Tuning a minibinder against a DsrE family protein

The target was a DsrE family protein from Actinomycetes, or possibly one domain of it: MAHTAHGTPRTAVLFALFGAPHQNDMLLSALRLAQAVLDRGARVAFWTCGDSTHLTRTGVGGELPRNYADWDRAYPSTARVIGDLMADHPGLIDWYVCHFCAEARGAADQIPEVRTRQPFLFMNHVRAADQALVMGRF

The starting design was an 82-residue minibinder: EKDYELVIKPKEEEIVFDLYPGGKRVFSSEDYNLSIPLDEINSEDFPAMLIKRTIELVENDENVSEIDKEFIKEFYEELKAS

The site centered on the target's last strand, Q131 to F138. The binder laid its first strand alongside it, with K2, Y4, L6 and I8 forming backbone hydrogen bonds to target F138, G136, V134 and A132, respectively. Binder E1 and D3 formed salt bridges with target R137. Nearby, binder L38, I41, N42, F46 and P47 met a target helix carrying F122, M123, V126 and R127, while the binder's C-terminal end rested against target F138 and F18.

All structures and binding effects here are model predictions, and experiments might disagree. Each trial made one mutation in the binder and was compared with the reference, meaning the best design up to that point.

Trial 1 made Y4G, and predicted binding was far weaker. In the binder's first strand, the tyrosine had packed against target F138 while its backbone paired with G136. With glycine there, the binder could not be placed reliably on the target. Glycine can form the same backbone hydrogen bonds, but it offers no side chain for packing and makes a strand more flexible, and both probably hurt.

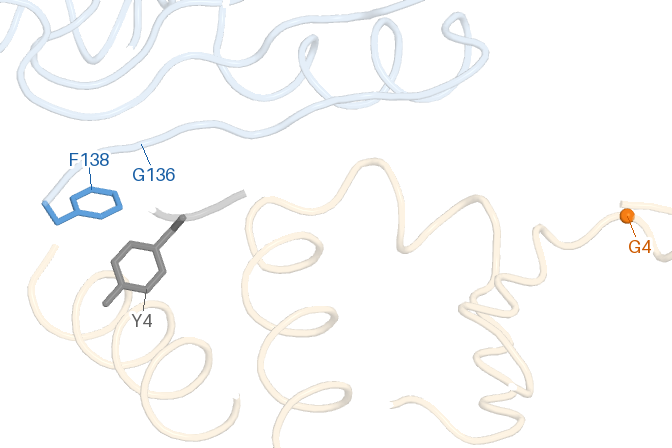
Binder Y4G, overlaid on the reference pose near target G136 and F138, with the old side chain in gray, the new residue in orange and target residues in blue. Each close-up shows one of several predicted models, with close polar atoms joined by dashes; a bond that most other predictions lack is treated as absent in the text.

In trial 2, P10R left predicted binding about the same. The proline, further along that strand, had only grazed the target. Arginine formed a salt bridge with target D130 and hydrogen bonds to the backbone of R127, A129 and D130. However, it also sat near a like charge, the target's own R10, and binder I41 and P47 lost packing against the target helix. The gains and costs may have cancelled, and proline stayed.

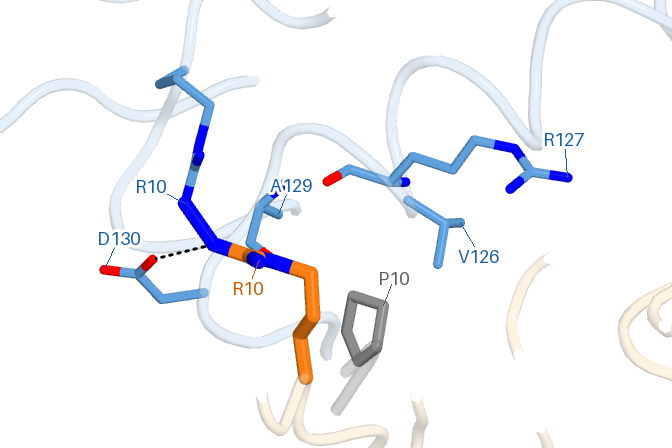
Binder P10R among target R10, V126, R127, A129 and D130.

N42I, in trial 3, was strongly disfavored by the calculation. This loop asparagine had formed a hydrogen bond with target R127, and the variant had no dependable bound arrangement. An isoleucine side chain cannot make that bond, and its branched shape may also have suited the loop poorly. The starting design remained the reference.

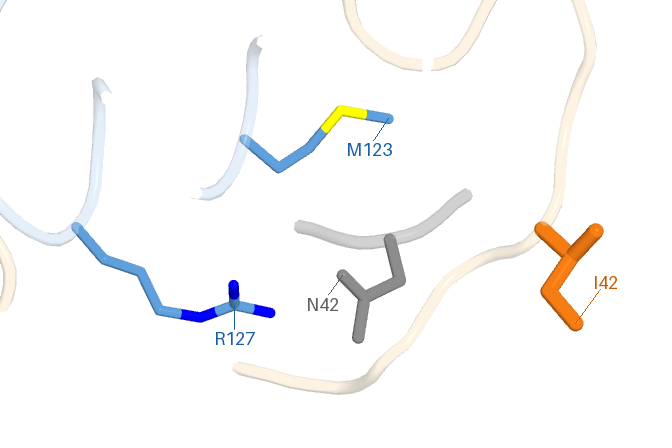
Binder N42I, overlaid on the reference pose beside target M123 and R127.

Trial 4 tried E1G, which came out ahead in the prediction. The N-terminal glutamate had lain against target R137 in a salt bridge, whereas glycine only brushed R137 and F138. Elsewhere, binder S43 gained contact with target F120 and binder P47 with target F18, while binder I41 lost its packing on target V126 and R127. The salt bridge may have been dispensable because binder D3 already paired with the same arginine, although the source of the gain is unclear. E1G was carried forward.

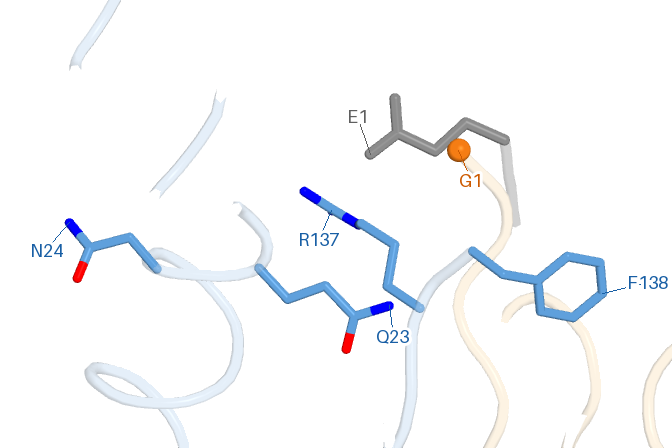
Binder E1G with target Q23, N24, R137 and F138.

Predicted binding was stronger with E5I in trial 5. The glutamate, in the pairing strand, had packed against target L133. Isoleucine made only light contact with target V134 and M135, and binder V7 now met L133. With so little direct contact gained, a plausible explanation is that a nonpolar, strand-favoring residue suited this hydrophobic stretch better than a charged one. E5I joined the reference.

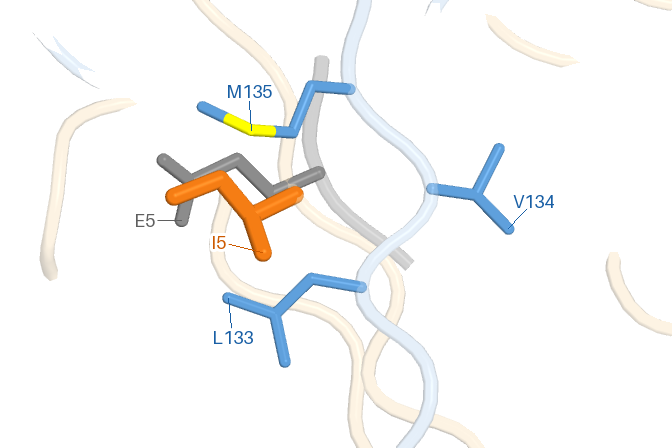
Binder E5I opposite target L133, V134 and M135.

The calculation favored F75L in trial 6. This position lies in the binder's second helix, and both side chains packed against target F138. With leucine, binder F71 also reached F138 and binder Y4 reached target V134, while binder P47 lost its contact with V134. The smaller hydrophobic residue may have let its neighbors settle more closely around the target strand. The reference became E1G/E5I/F75L.

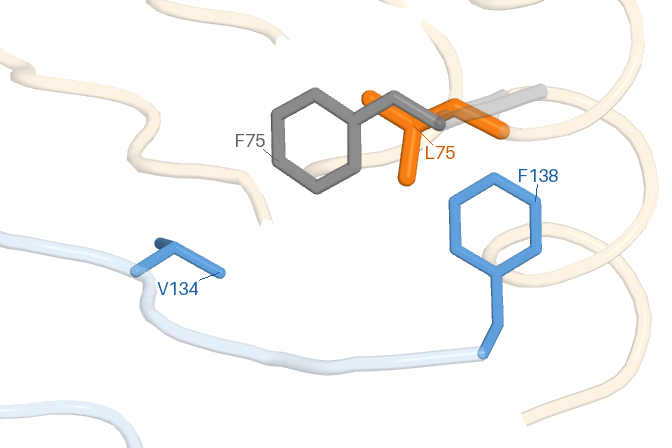
Binder F75L near target V134 and F138.

Trial 7 introduced Y4L, and it came out behind in the prediction. Tyrosine had spread across target V134, M135, G136 and F138. Leucine kept the backbone hydrogen bond but packed only on G136 and F138. New contacts elsewhere, including a salt bridge from binder E13 to target R127, did not make up the difference. Together with the larger loss for glycine, this suggests that the broad aromatic ring mattered, and Y4 was retained.

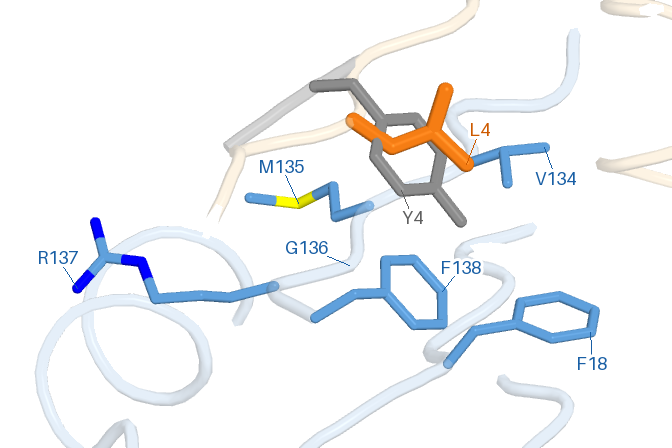
Binder Y4L with target F18 and V134 through F138.

I5M made no real difference to predicted binding in trial 8. Methionine packed against target L133 and M135, which isoleucine had only skimmed. Meanwhile, binder Y4 lost contact with target V134 and M135, and binder S82 with target F18. The longer side chain seems to have traded one set of contacts for another, so isoleucine stayed.

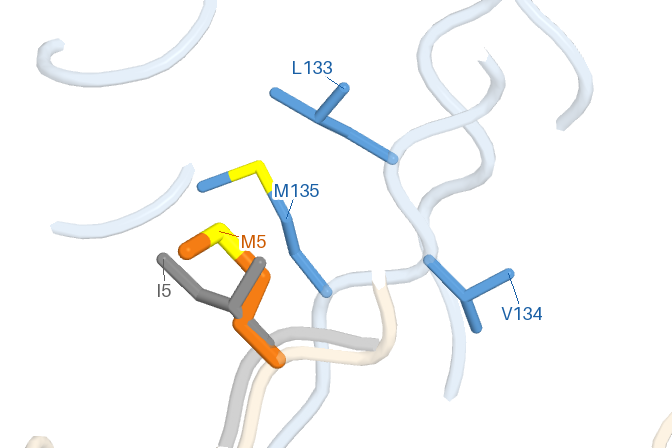
Binder I5M beside target L133, V134 and M135.

In trial 9, P10E came out level with the reference in the prediction. Proline's packing against target R127 gave way to a salt bridge, and binder I15 gained contact with target M123. Charged groups must shed some water to pair, which may explain the lack of benefit. Neither charge had improved on proline, and it was kept.

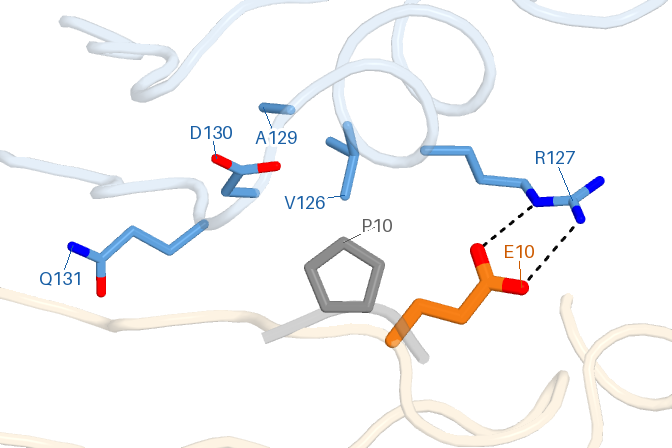
Binder P10E near target V126, R127, A129, D130 and Q131.

Trial 10 made L6V, which weakened predicted binding. Like leucine, valine paired with the backbone of target V134 and packed against that residue. But binder Y4 lost its packing on target V134, M135 and F138, even as binder I8, E13 and L38 gained contacts. Valine usually suits strands, so leucine's extra reach may have been needed to keep the nearby tyrosine seated. The mutation was dropped.

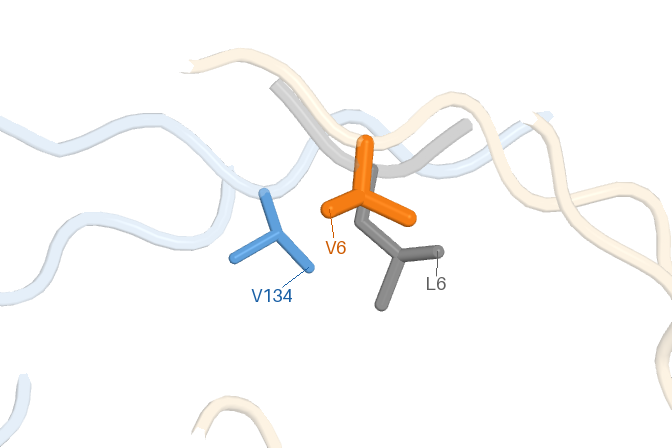
Binder L6V across from target V134.

With L34Y in trial 11, predicted binding was essentially unchanged. Neither side chain at this loop position made lasting contact with the target, so the added ring apparently had nothing to engage. The reference kept its leucine.

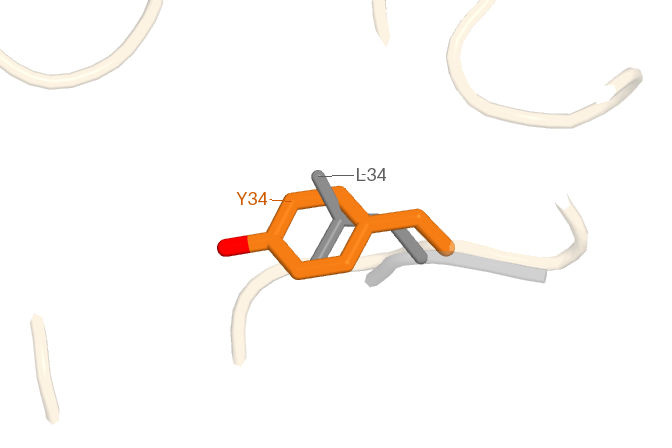
Binder L34Y, with no target residue close enough to show.

Trial 12 tested D3T, and the calculation had no clear preference. Aspartate had both packed against target R137 and formed a salt bridge with it, while threonine kept only the packing. Either the charge pair contributed little, or threonine's liking for strands made up for its loss. D3 remained in place.

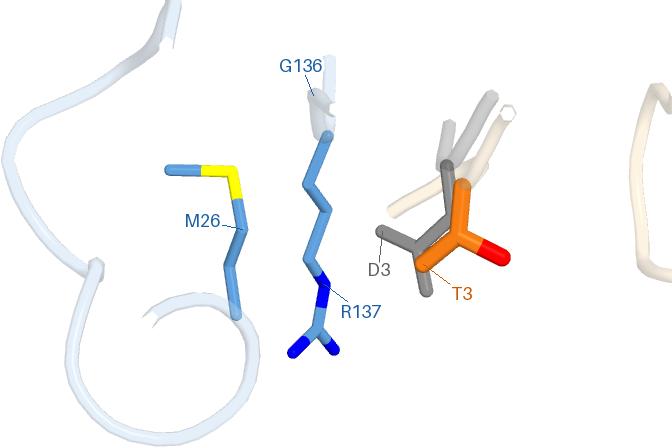
Binder D3T with target M26, G136 and R137.

L75N fell far behind in the prediction in trial 13. Asparagine still touched target F138, as leucine had, but the pairing strand's contacts shifted. Binder K2 lost packing on target F138, binder Y4 exchanged target V134 and M135 for R137, and binder I8 gained packing on target A132 and V134. Asparagine is polar and a poor helix former, so it probably unsettled the hydrophobic cluster around F138. Leucine stayed, having also ranked above the bulkier phenylalanine.

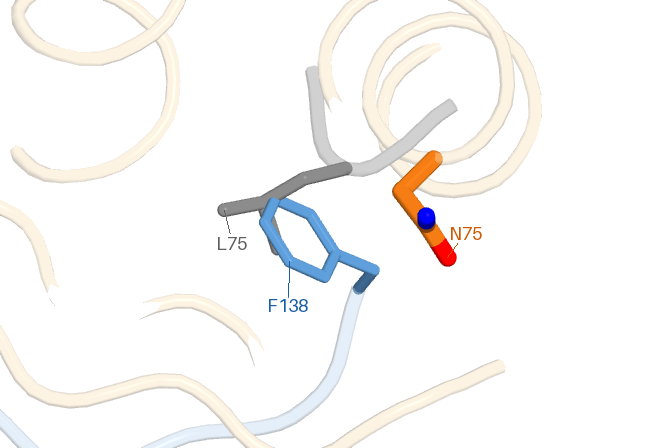
Binder L75N beside target F138, with the reference binder overlaid on the new pose.

Trial 14 brought in L38D, with little effect on predicted binding. The loop leucine had leaned against target R127. Aspartate formed a salt bridge with it instead, and the backbones of binder K11 and E14 gained hydrogen bonds to the same residue. Arginine has both a nonpolar stem and a charged tip, and the two ways of engaging it seemed equally useful. L38D was not kept.

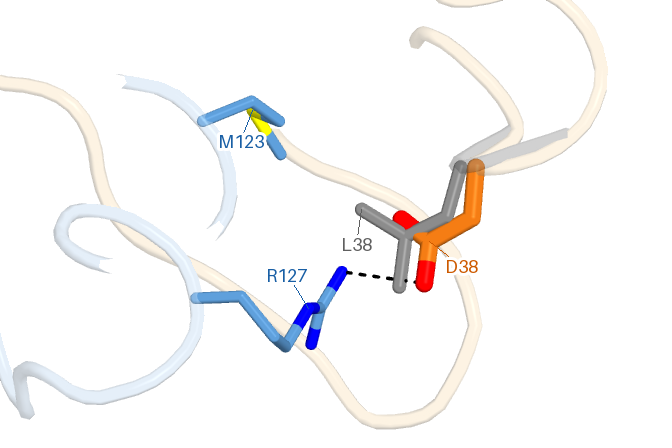
Binder L38D near target M123 and R127.

The calculation disfavored E78W in trial 15. Glutamate and tryptophan both packed against target F138 from the second helix. With tryptophan, binder Y4, P10 and F46 lost contact with target M135, R127 and M123, respectively, although binder I8 and P47 gained packing on the target strand. The large ring may have nudged the binder into a poorer overall fit, and glutamate was retained.

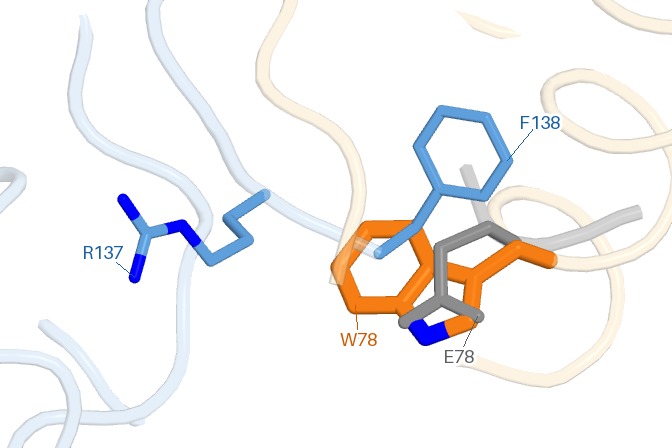
Binder E78W beside target R137 and F138, with the reference binder overlaid on the new pose.

In trial 16, P21I gave stronger predicted binding. Neither residue, in the binder's second strand, had a persistent contact with the target. At the interface, binder Y4 gained packing on target R137, and binder I5 took over from V7 against target L133. Proline lacks a backbone NH and often distorts strands, so isoleucine may have steadied the binder's own sheet, though the contacts cannot establish that. P21I was added to the reference.

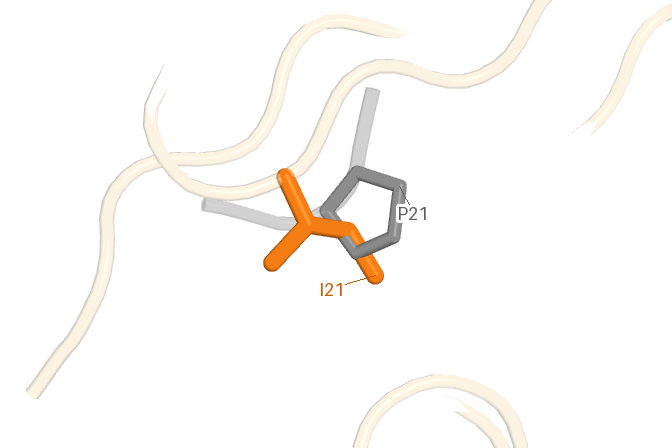
Binder P21I, with no target residue near enough to be drawn.

E74L, in trial 17, was neither favored nor disfavored by the calculation. Both residues packed against target F138 from the second helix, and no other contacts changed. Glutamate's nonpolar stem may already have supplied what this spot could use, so it stayed.

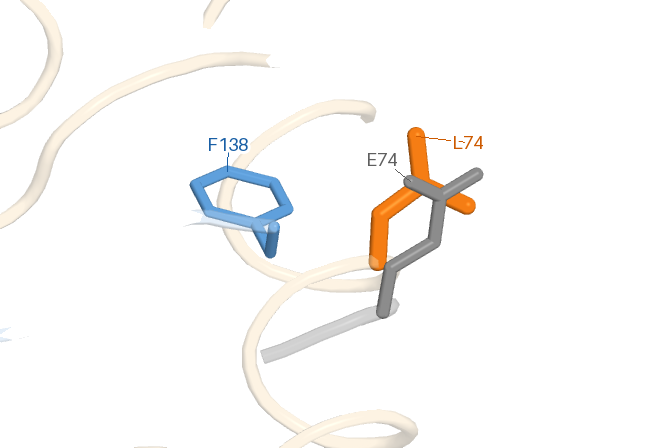
Binder E74L next to target F138.

Trial 18 made S43M, and predicted binding held about steady. The loop serine had just grazed target F120, whereas methionine packed against target F18 and F122. Binder G1, I8 and E13 also gained contacts, and binder K9 lost its packing on target Q131. The contacts alone do not explain why these additions brought no benefit. Serine was kept.

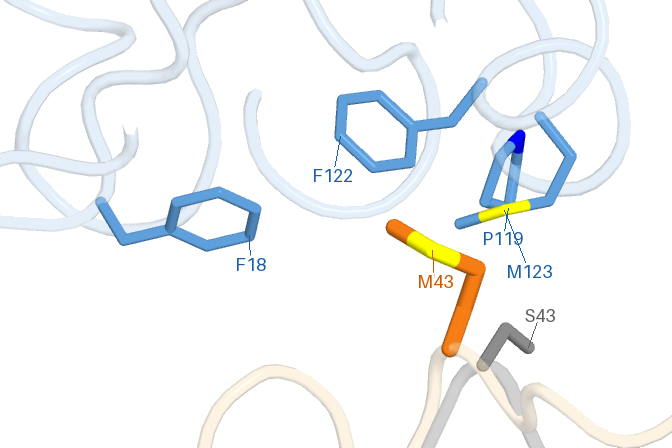
Binder S43M among target F18, P119, F122 and M123, with the reference binder overlaid on the new pose.

The best design overall was E1G/E5I/P21I/F75L, which had a confidently modelled interface and far stronger predicted binding than the start: GKDYILVIKPKEEEIVFDLYIGGKRVFSSEDYNLSIPLDEINSEDFPAMLIKRTIELVENDENVSEIDKEFIKELYEELKAS

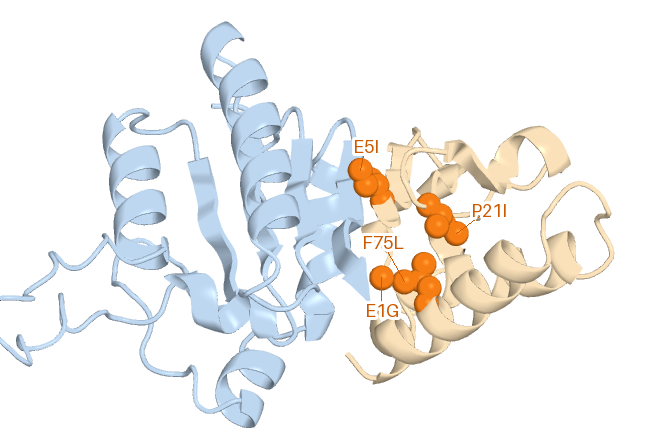
The final complex, with the target in pale blue, the binder in pale orange and the side chains that differ from the start as orange spheres.

For this target, the predictions favored a binder strand paired with target A132 to F138 through the backbones of binder positions 2, 4, 6 and 8. That strand did best with a broad aromatic tyrosine at 4, a nonpolar isoleucine or methionine at 5, and leucine at 6. Target F138 was enclosed by binder Y4, F71, E74, L75 and E78, with a medium-sized hydrophobic residue preferred at 75. Binder I41, F46 and P47 covered the target helix and binder L79 met target F18, though these positions were not varied. Glycine was preferred to glutamate at the binder's N terminus, and isoleucine to proline at 21, away from the interface.

The changes to avoid, according to the predictions, were smaller side chains at binder positions 4 and 6, polar asparagine at 75, bulky tryptophan at 78 and isoleucine in place of the loop asparagine at 42. Mutations that placed a charged partner beside target R127 or D130 brought no clear gain. The calculation appeared to favor a well-supported strand and close, uncrowded packing around target F138 over additional salt bridges.